Target: the bacterial intracellular proteinase inhibitor BsuPI domain-containing protein.

Target sequence: MNIMLFLGFLTFLYGSDNNQDLLEIDLRERLVNDNQIRIVVQIDNNSKREISKLDGFLLQINNKGNVISEKRITFLELADGVLKPKKSVSKFIVFPLNQTRPDRYEFYVGKVRFRNDYRVYTYHPAIGFYRVD

Starting antibody Fv (heavy chain H: and light chain L:, each numbered sequentially): VH: DVQLQESGPSLVKPSQTLSLTCSVTGDSVTSGYWSWIRKFPGNRLEYMGYVDDDGDIIYNPSLKSRISITRDTSKNQYYLDLNSVTTEDTATYYCANLDRNYWGQGTLVTVSA VL: DIVLTQSPATLSVTPGNSVSLSCRASQSVGVFSHWYQQKSHESPRLLIKYASNRMSGIPSRFRGRGRGTRFRLSINSVETEDFGMYFCQQSFFMISTFGGGTKLEIK

The predicted pose of the binder on its target:
Amino acid sequence: MNIMLFLGFLTFLYGSDNNQDLLEIDLRERLVNDNQIRIVVQIDNNSKREISKLDGFLLQINNKGNVISEKRITFLELADGVLKPKKSVSKFIVFPLNQTRPDRYEFYVGKVRFRNDYRVYTYHPAIGFYRVD
Amino acid sequence: DVQLQESGPSLVKPSQTLSLTCSVTGDSVTSGYWSWIRKFPGNRLEYMGYVDDDGDIIYNPSLKSRISITRDTSKNQYYLDLNSVTTEDTATYYCANLDRNYWGQGTLVTVSA
Amino acid sequence: DIVLTQSPATLSVTPGNSVSLSCRASQSVGVFSHWYQQKSHESPRLLIKYASNRMSGIPSRFRGRGRGTRFRLSINSVETEDFGMYFCQQSFFMISTFGGGTKLEIK
């Protein structure tokens, strides 16, 4: 019965311009050649904190709604420095273009850690960051 | 072949700590998500928490005050400690890696005086 | 907290007939819903991952579908080895939850 603590995703569609996502996630499809497609995942840090660890998962979903691939993406490990406020990181995955003709790609944040912070967070656009450890 | 094997006492007295070991062969506890799951009488399953490949540990909030999950990478084992048990903690305890579909055989732990 | 509500709690079926099991999530879990079978004295067995992806070695009579808050497991032409407990599980949030289970039993 905790639904009323978190508004449904439909309320996000009607939010004001001041309801900025603390991480902006952008997926771009780029054909590499006749047989390959590149999915670029870019994450913009719109928070006020430095991010020292960031990973997530990219799903490939066909036109029937079936998940046909799941790929882990690591944007930052602790040795890679930090993603500062107002900066971006990007990574890409190349998929075959074949008879399955994937229709959609979805990206979900996994772990987020902030500089000088031992706590482990995750991120959902409707909620923002929340601690999971 | 990957195998997960639970070990520990089958009987624990109330107020004591329940301690279990999961021994993993065929894969490394330094890779992936290694969890504890329990099944109560009446067939209810509860996900208790996990340790991941970074060594980060995430607990079910309902257990957070009583639970500890740790690992020993040199022995390829991970552990469950559940403090201050009551008869309501009687369950079959499984170690598992759900992402890779690994399950132990389960061990029944009874909490009684 | 994500609550998974399974229905019915018990399903009595004659072998050869088809059944459908339901799982409803209290908030959207996207495609991150999974189905397990558990027979007496055995560990859970993953049947369906990501709502609809049948695992290797699982018979084609098992079919899953759903997205968001509503998920179903269908078993066409139930066989005697299919009787047991069935659980849905969500992995959208880092602490997973399980449904209360559906017992599939011989009529």
């Amino acid at each position: 019965m905790n639904i009323m603590l978190f508004l449904g995703f439909l309320t996000f569609l009607y939010g004001s311009d001041n309801n900025q996502d603390l991480l902006e996630i952008d997926l771009r499809e780029r054909l590499v050649n006749d047989n390959q497609i590149r999915i670029v995942v870019q994450i913009d840090n719109n928070s006020k904190r430095e991010i020292s660890k960031l990973d997530g998962f990219l799903l490939q979903i066909n036109n029937k709604g079936n998940v046909i691939s799941e790929k882990r993406i690591t944007f930052l490990e602790l040795a890679d420095g930090v993603l500062k406020p107002k900066k971006s990181v990007s990574k890409f995955i190349v998929f075959p273009l074949n008879q399955t003709r994937p229709d959609r790609y979805e990206f979900y944040v996994g772990k987020v850690r902030f500089r000088n912070d031992y706590r482990v967070y995750t991120y959902h656009p409707a909620i923002g960051f929340y601690r999971v450890d | 072949d990957v195998q997960l094997q639970e070990s520990g006492p089958s009987l624990v007295k109330p107020s004591q700590t329940l301690s279990l070991t999961c021994s993993v062969t065929g894969d490394s506890v330094t890779s992936g998500y290694w969890s504890w799951i329990r099944k109560f009488p009446g067939n209810r399953l509860e996900y208790m928490g996990y340790v991941d490949d970074d060594g980060d540990i995430i607990y079910n909030p309902s257990l957070k005050s009583r639970i500890s999950i740790t690992r020993d990478t040199s022995k390829n084992q991970y552990y469950l400690d559940l403090n201050s048990v009551t008869t309501e903690d009687t369950a079959t305890y499984y170690c598992a890696n759900l992402d890779r579909n690994y399950w132990g055989q389960g061990t029944l732990v009874t909490v009684s005086a | 907290d994500i609550v998974l509500t399974q229905s019915p709690a018990t399903l009595s079926v004659t072998p050869g007939n088809s059944v459908s099991l339901s799982c409803r999530a209290s908030q959207s879990v996207g495609v991150f819903s999974h189905w397990y079978q558990q027979k007496s004295h055995e560990s859970p067995r993953l049947l369906i991952k990501y709502a609809s992806n049948r695992m290797s070695g699982i018979p084609s009579r098992f079919r899953g579908r759903g997205r968001g808050t509503r998920f179903r497991l269908s078993i066409n032409s139930v066989e005697t080895e299919d009787f047991g407990m069935y659980f849905c599980q969500q992995s959208f949030f880092m602490i997973s939850t399980f449904g209360g289970g559906t017992k599939l039993e011989i009529k």

All structures and binding outcomes here are computed predictions, not measurements.

## Mutant 1

Q: Does H:p.Ile57Lys + L:p.Val31Gly undermine the starting design's predicted binding?

A: Yes, it does. H:Ile57 in CDR-H2 only grazes target Asp133, while L:Val31 in CDR-L1 rests against target Val67. Glycine gives up that hydrophobic side chain, but either mutation could be responsible. The mutant cannot be placed reliably, and the starting design remains the current lead.

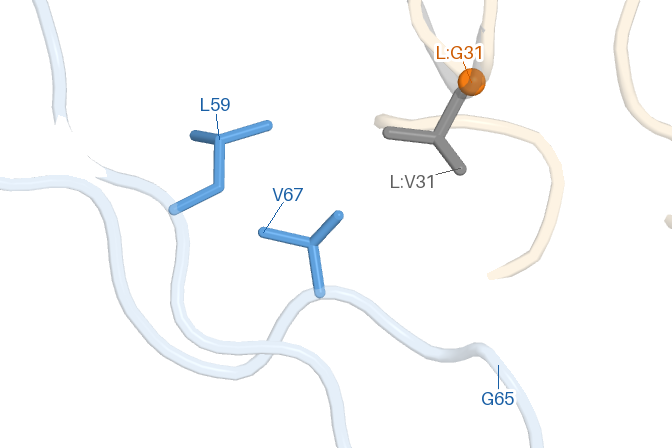
L:p.Val31Gly near target Leu59, Gly65 and Val67, with the old side chain gray, the new orange and target residues blue. In every panel, a dashed line is a polar contact in that particular model; only those that persist from model to model count as bonds in the text.

## Mutant 2

Q: Would H:p.Tyr33Val + H:p.Asp56Ile tighten or loosen the modelled grip?

A: Loosen it, leaving the pose uncertain. H:Tyr33 in CDR-H1 brushes target Phe57 and Arg72. H:Asp56 in CDR-H2 forms salt bridges with target Lys111 and Arg113 and lies against Val120. Isoleucine cannot pair with those charges, a plausible cost, though the mutations are not separated.

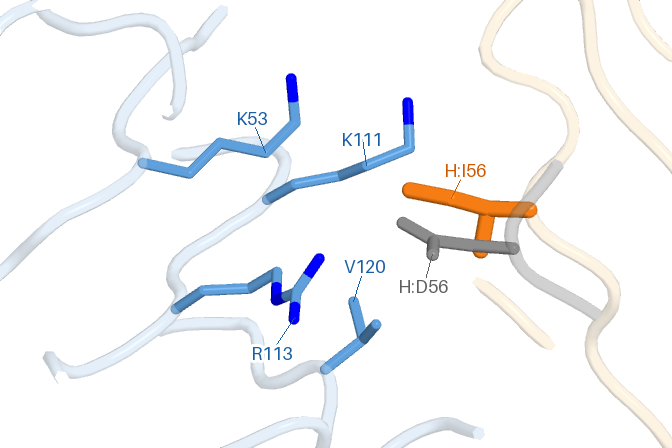
H:p.Asp56Ile near target Lys111, Arg113 and Val120.

## Mutant 3

Q: Is L:p.Val31Tyr predicted to bind more tightly than the current lead?

A: No, less tightly, and no dependable pose emerges. An aromatic ring may be too bulky for the space valine occupies beside target Val67.

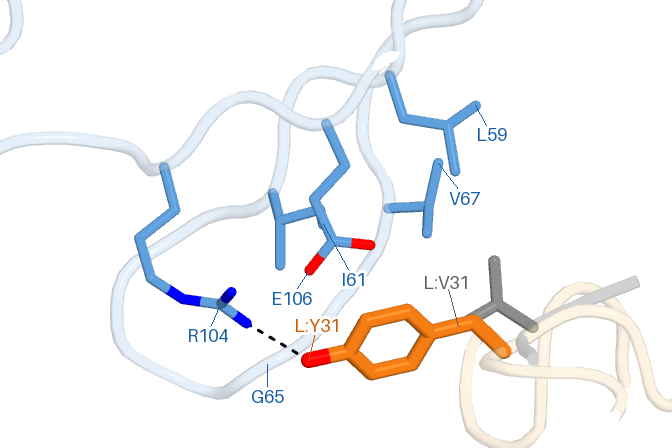
L:p.Val31Tyr near target Leu59, Ile61 and Val67.

## Mutant 4

Q: Does L:p.Tyr50Arg reduce predicted affinity?

A: Yes, sharply. L:Tyr50 in CDR-L2 lies against target Val67 and Glu70 and hydrogen-bonds to the latter. Arginine might seem a natural partner for glutamate, yet the pose becomes uncertain. The site probably favors a ring that both packs and hydrogen-bonds.

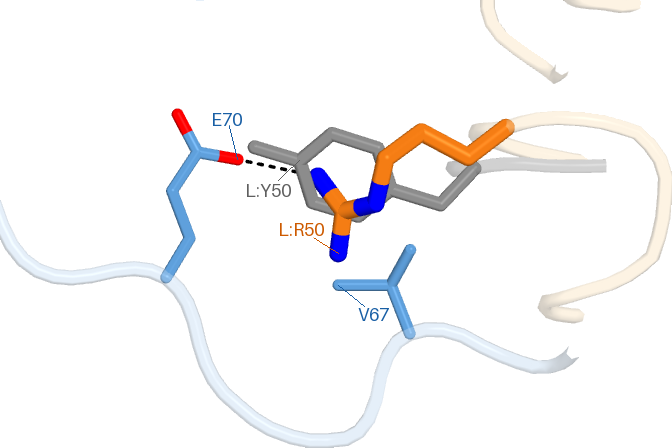
L:p.Tyr50Arg near target Val67 and Glu70.

## Mutant 5

Q: Does H:p.Asp56Glu improve predicted recognition of the target?

A: No, recognition worsens greatly, with no reliable pose. Glutamate keeps the charge but adds a methylene, so pairing with target Lys111 and Arg113 seems to depend on aspartate's shorter reach too.

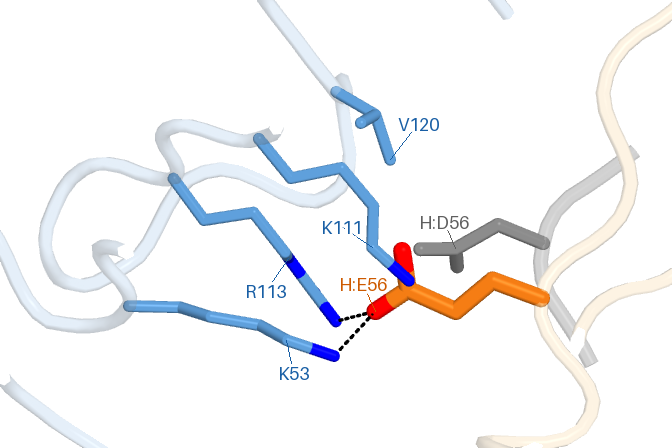
H:p.Asp56Glu near target Lys111, Arg113 and Val120.

## Mutant 6

Q: Does L:p.Asn53Thr undermine what the current lead does well in the model?

A: No, it builds on it and becomes the current lead. Threonine keeps this CDR-L2 position's hydrogen bond to the backbone of target Val67, loses asparagine's packing against that residue, and the pose shifts. These contacts alone do not explain the gain.

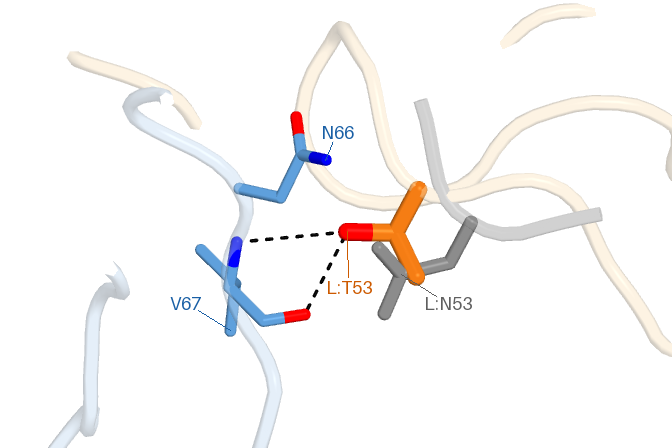
L:p.Asn53Thr near target Asn66 and Val67.

## Mutant 7

Q: Would H:p.Asp56Gly tighten or loosen the predicted grip?

A: Loosen it considerably, with no settled pose. Glycine has no side chain to meet target Lys111, Arg113 or Val120. Together with the isoleucine and glutamate mutants, this suggests that both charge and length matter here.

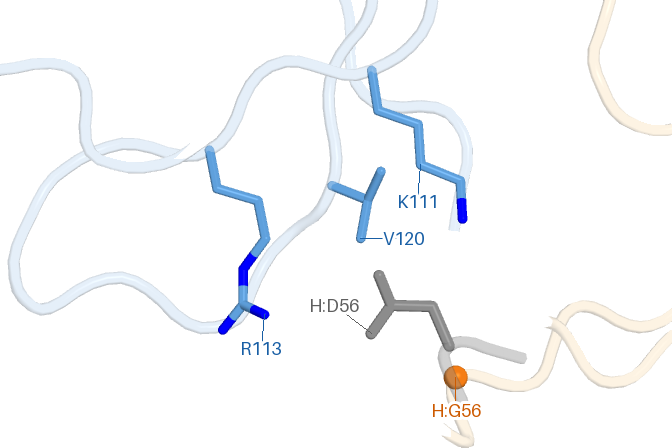
H:p.Asp56Gly near target Lys111, Arg113 and Val120.

## Mutant 8

Q: Is L:p.Lys49Pro expected to bind more tightly than the current lead?

A: No, far less tightly. Framework residue L:Lys49 has no lasting target contact, so lost contacts do not explain the result or the uncertain pose. Proline may distort the backbone leading into CDR-L2, right beside L:Tyr50.

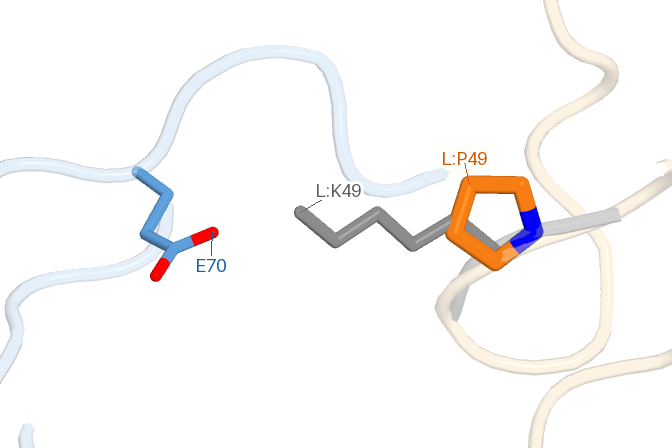
L:p.Lys49Pro near target Glu70, with the mutant overlaid on the earlier pose.

## Mutant 9

Q: Does L:p.Phe32His + L:p.Phe93Gln reduce computed affinity?

A: Yes, severely, and the mutant has no trustworthy pose. L:Phe32 in CDR-L1 sits against target Leu59 and Tyr108, while L:Phe93 in CDR-L3 now only skims target Ile127 and Tyr130. Polar replacements probably suit these hydrophobic surfaces poorly, though their separate effects are unknown.

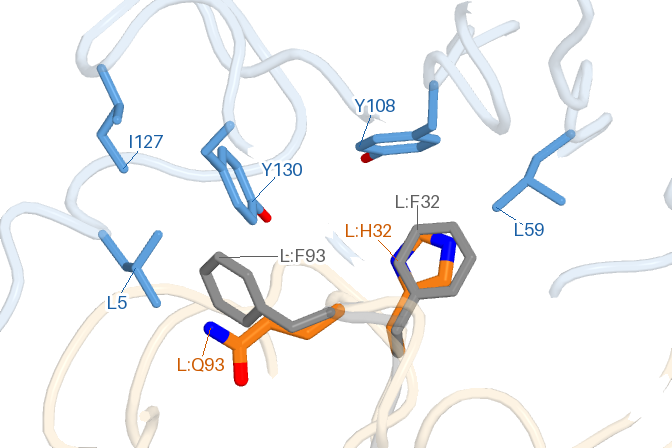
L:p.Phe32His + L:p.Phe93Gln near target Leu59, Tyr108, Ile127 and Tyr130.

## Mutant 10

Q: Does H:p.Ile58Gln + L:p.Tyr50Arg confer better recognition in the model?

A: No, recognition is much worse and the pose unresolved. H:Ile58 in CDR-H2 nestles against target Val132 and Asp133, and L:Tyr50 engages target Val67 and Glu70. The arginine mutation was already very costly alone, so little can be concluded about glutamine.

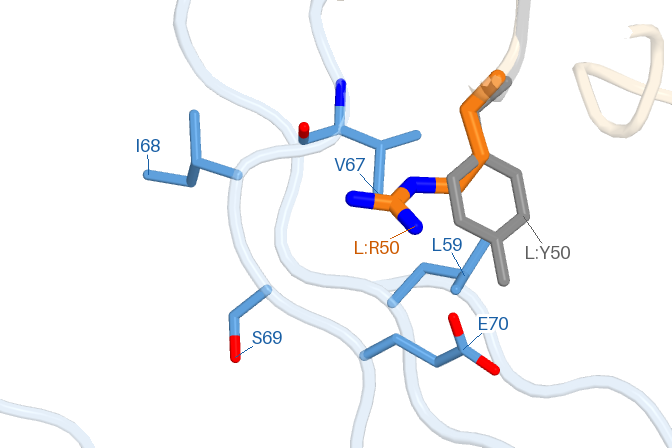
L:p.Tyr50Arg near target Val67 and Glu70, with the mutant overlaid on the earlier pose.

## Mutant 11

Q: Does L:p.Tyr50Val undermine the current lead's predicted binding?

A: Yes, heavily, with no credible pose. Valine is hydrophobic but lacks tyrosine's reach and the hydroxyl that can bond to target Glu70. As with arginine, supplying only part of tyrosine's chemistry appears insufficient.

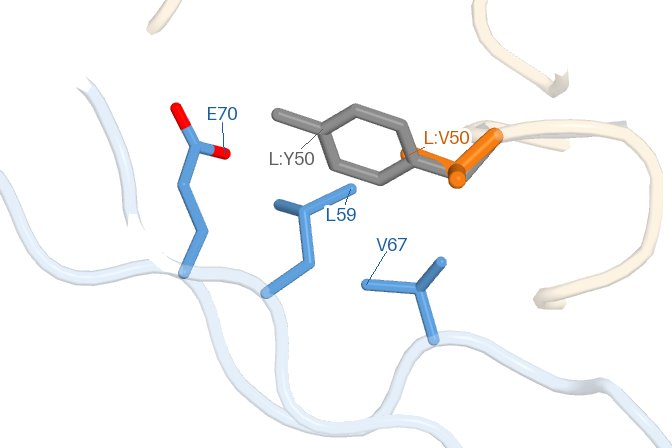
L:p.Tyr50Val near target Leu59, Val67 and Glu70, with the mutant overlaid on the earlier pose.

## Mutant 12

Q: Would H:p.Ile58Lys + L:p.Val31Leu tighten or loosen the computed grip?

A: Loosen it greatly, leaving placement uncertain. L:Val31 now makes only glancing contact with target Leu59 and Val67, while H:Ile58 lies against target Val132 and Asp133. Lysine brings a positive charge to that packing site, near target Arg131, but this pair alone cannot assign blame.

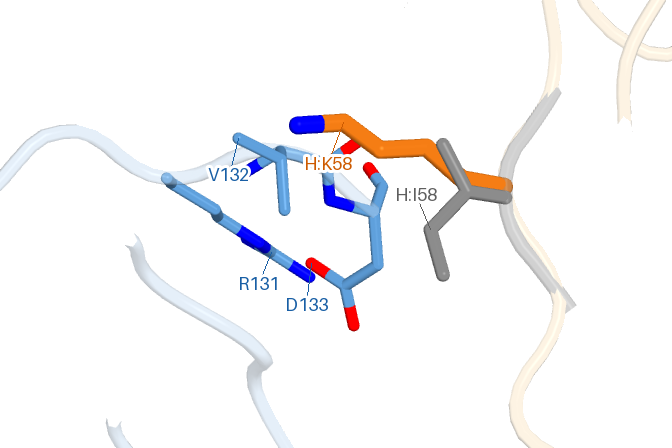
H:p.Ile58Lys near target Arg131, Val132 and Asp133, with the mutant overlaid on the earlier pose.

## Mutant 13

Q: Is L:p.Val31Leu + L:p.Phe93Leu predicted to bind more tightly than the current lead?

A: Yes, more tightly, and both mutations are carried forward. The pose shifts, and light contacts give way to firmer packing: L:Leu31 meets target Ile61, and L:Leu93 meets target His124. L:Phe32 also gains contact with target Phe57. Leucine may fit these surfaces better, although neither mutation earns separate credit. Its acceptance at L:31 points toward H:p.Ile58Lys as the likelier problem in mutant 12.

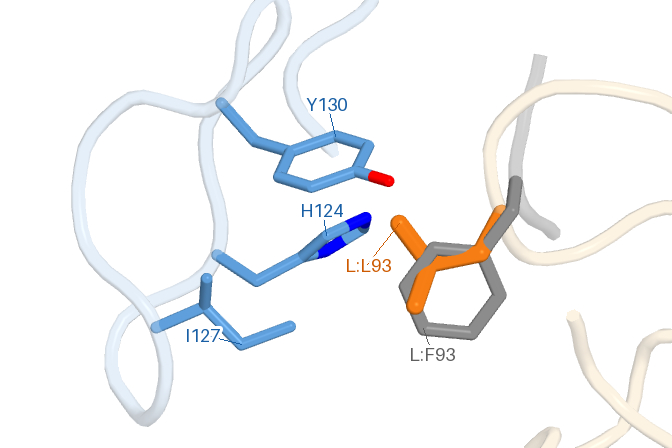
L:p.Phe93Leu near target His124, Ile127 and Tyr130.

## Mutant 14

Q: Does L:p.Leu93Ile reduce predicted affinity?

A: Yes, it reduces it. Leucine's packing against target His124 is replaced by a faint contact with target Met4, and H:Lys64 comes near the like-charged target Arg131. The isomers are similarly hydrophobic, so branching next to the backbone probably spoils the fit.

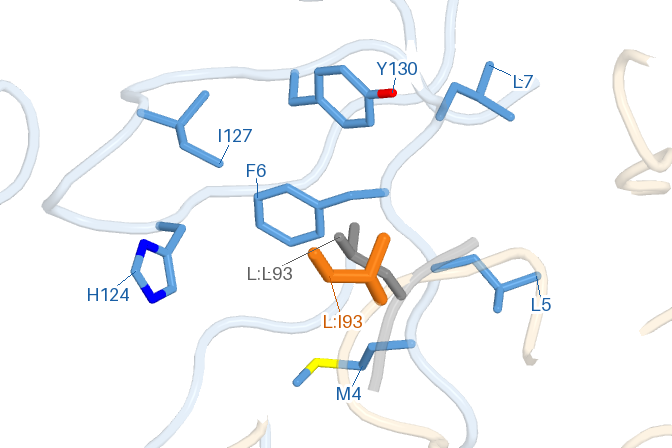
L:p.Leu93Ile near target Met4, His124, Ile127 and Tyr130.

## Mutant 15

Q: Does L:p.Gly30Glu confer improved recognition in the model?

A: Yes, recognition improves, making this the current lead. Glycine at this CDR-L1 position has no consistent target contact, whereas glutamate lies against target Tyr108. As the pose shifts, framework L:Arg67 hydrogen-bonds to that tyrosine, H:Ile58 reaches target Val120, and L:Leu93 meets target Thr122. The benefit may come from both the added side chain and this resettling.

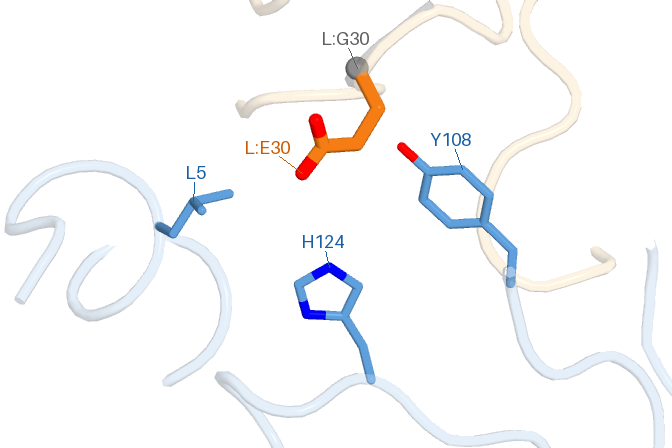
L:p.Gly30Glu near target Tyr108 and His124, with the old binder overlaid on the new pose.

## Mutant 16

Q: Does L:p.Ser52Glu + L:p.Ile95Thr undermine the current lead's modelled binding?

A: No, it builds on it, and both mutations are kept. In CDR-L2, serine's hydrogen bond to target Asn66 gives way to glutamate grazing target Lys64, Gly65 and Asn66. In CDR-L3, isoleucine's packing on target Val132 becomes threonine's light touch on target Tyr130.

These weaker local contacts do not explain the gain, which may arise elsewhere. H:Tyr33 now hydrogen-bonds to target Arg72, and L:Leu31 settles against target Leu59 and Tyr108. However, H:Asp53 loses its salt bridge to Arg72, and H:Ile58 leaves target Val120.

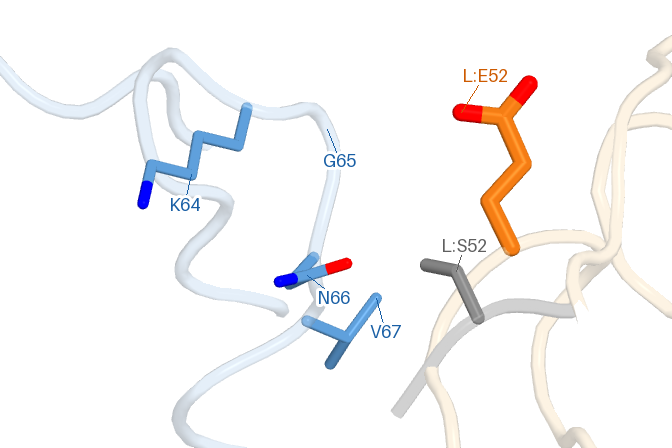
L:p.Ser52Glu near target Lys64, Gly65, Asn66 and Val67.

## Mutant 17

Q: Would L:p.Glu30Asp + L:p.Leu93Glu tighten or loosen the predicted grip?

A: Loosen it markedly, with no reliable pose, so the current lead stands. L:Glu30 lies against target Tyr108 and by now hydrogen-bonds to target His124, which aspartate may be too short to do. Glutamate at L:93 puts charge where leucine meets target Thr122, Ile127 and Tyr130. Either could be costly.

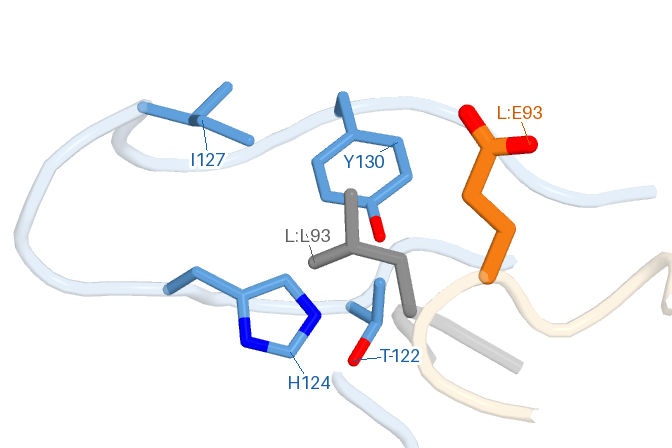
L:p.Leu93Glu near target Thr122, His124, Ile127 and Tyr130.

## What the target favors

The best design is mutant 16, predicted to bind far better than the start, with a confidently modelled interface. It carries L:p.Gly30Glu + L:p.Val31Leu + L:p.Ser52Glu + L:p.Asn53Thr + L:p.Phe93Leu + L:p.Ile95Thr.

Final sequence: VH: DVQLQESGPSLVKPSQTLSLTCSVTGDSVTSGYWSWIRKFPGNRLEYMGYVDDDGDIIYNPSLKSRISITRDTSKNQYYLDLNSVTTEDTATYYCANLDRNYWGQGTLVTVSA VL: DIVLTQSPATLSVTPGNSVSLSCRASQSVELFSHWYQQKSHESPRLLIKYAETRMSGIPSRFRGRGRGTRFRLSINSVETEDFGMYFCQQSFLMTSTFGGGTKLEIK

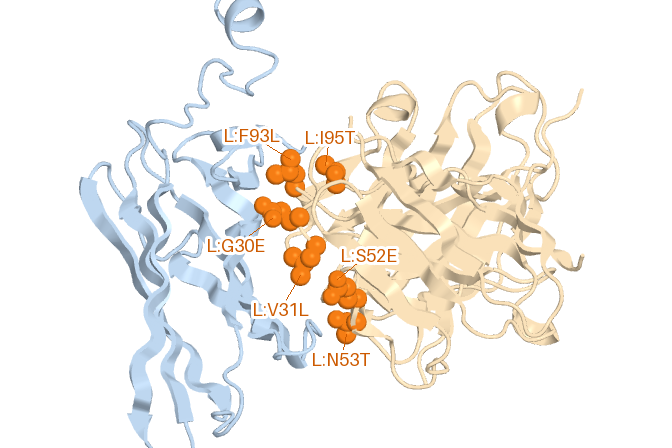
The final complex, with the target pale blue, the binder pale orange and side chains that differ from the start as orange spheres.

The predictions favor an acidic CDR-H2 facing target Lys53, Lys111 and Arg113. H:Asp52, H:Asp54 and H:Asp56 supply the salt bridges, and at H:56 even glutamate is a poor substitute. Nearby, hydrophobic H:Ile58 and L:Met94 cover target Val132.

On the light chain, they favor nonpolar side chains of the right shape: L:Leu31 and L:Phe32 over the patch of target Phe57, Leu59 and Tyr108, and L:Leu93 against target Thr122, Ile127 and Tyr130. Polar contacts complete the fit, with L:Tyr50 bonding to target Glu70, L:Thr53 to the backbone of target Val67, and L:Glu30 to target His124.

The predictions disfavor replacing H:Asp56 or L:Tyr50, and placing proline at L:49, tyrosine at L:31 or isoleucine at L:93. Glycine at L:31 and polar or charged residues at H:58, L:32 and L:93 also look unfavorable, though that evidence comes only from paired mutations.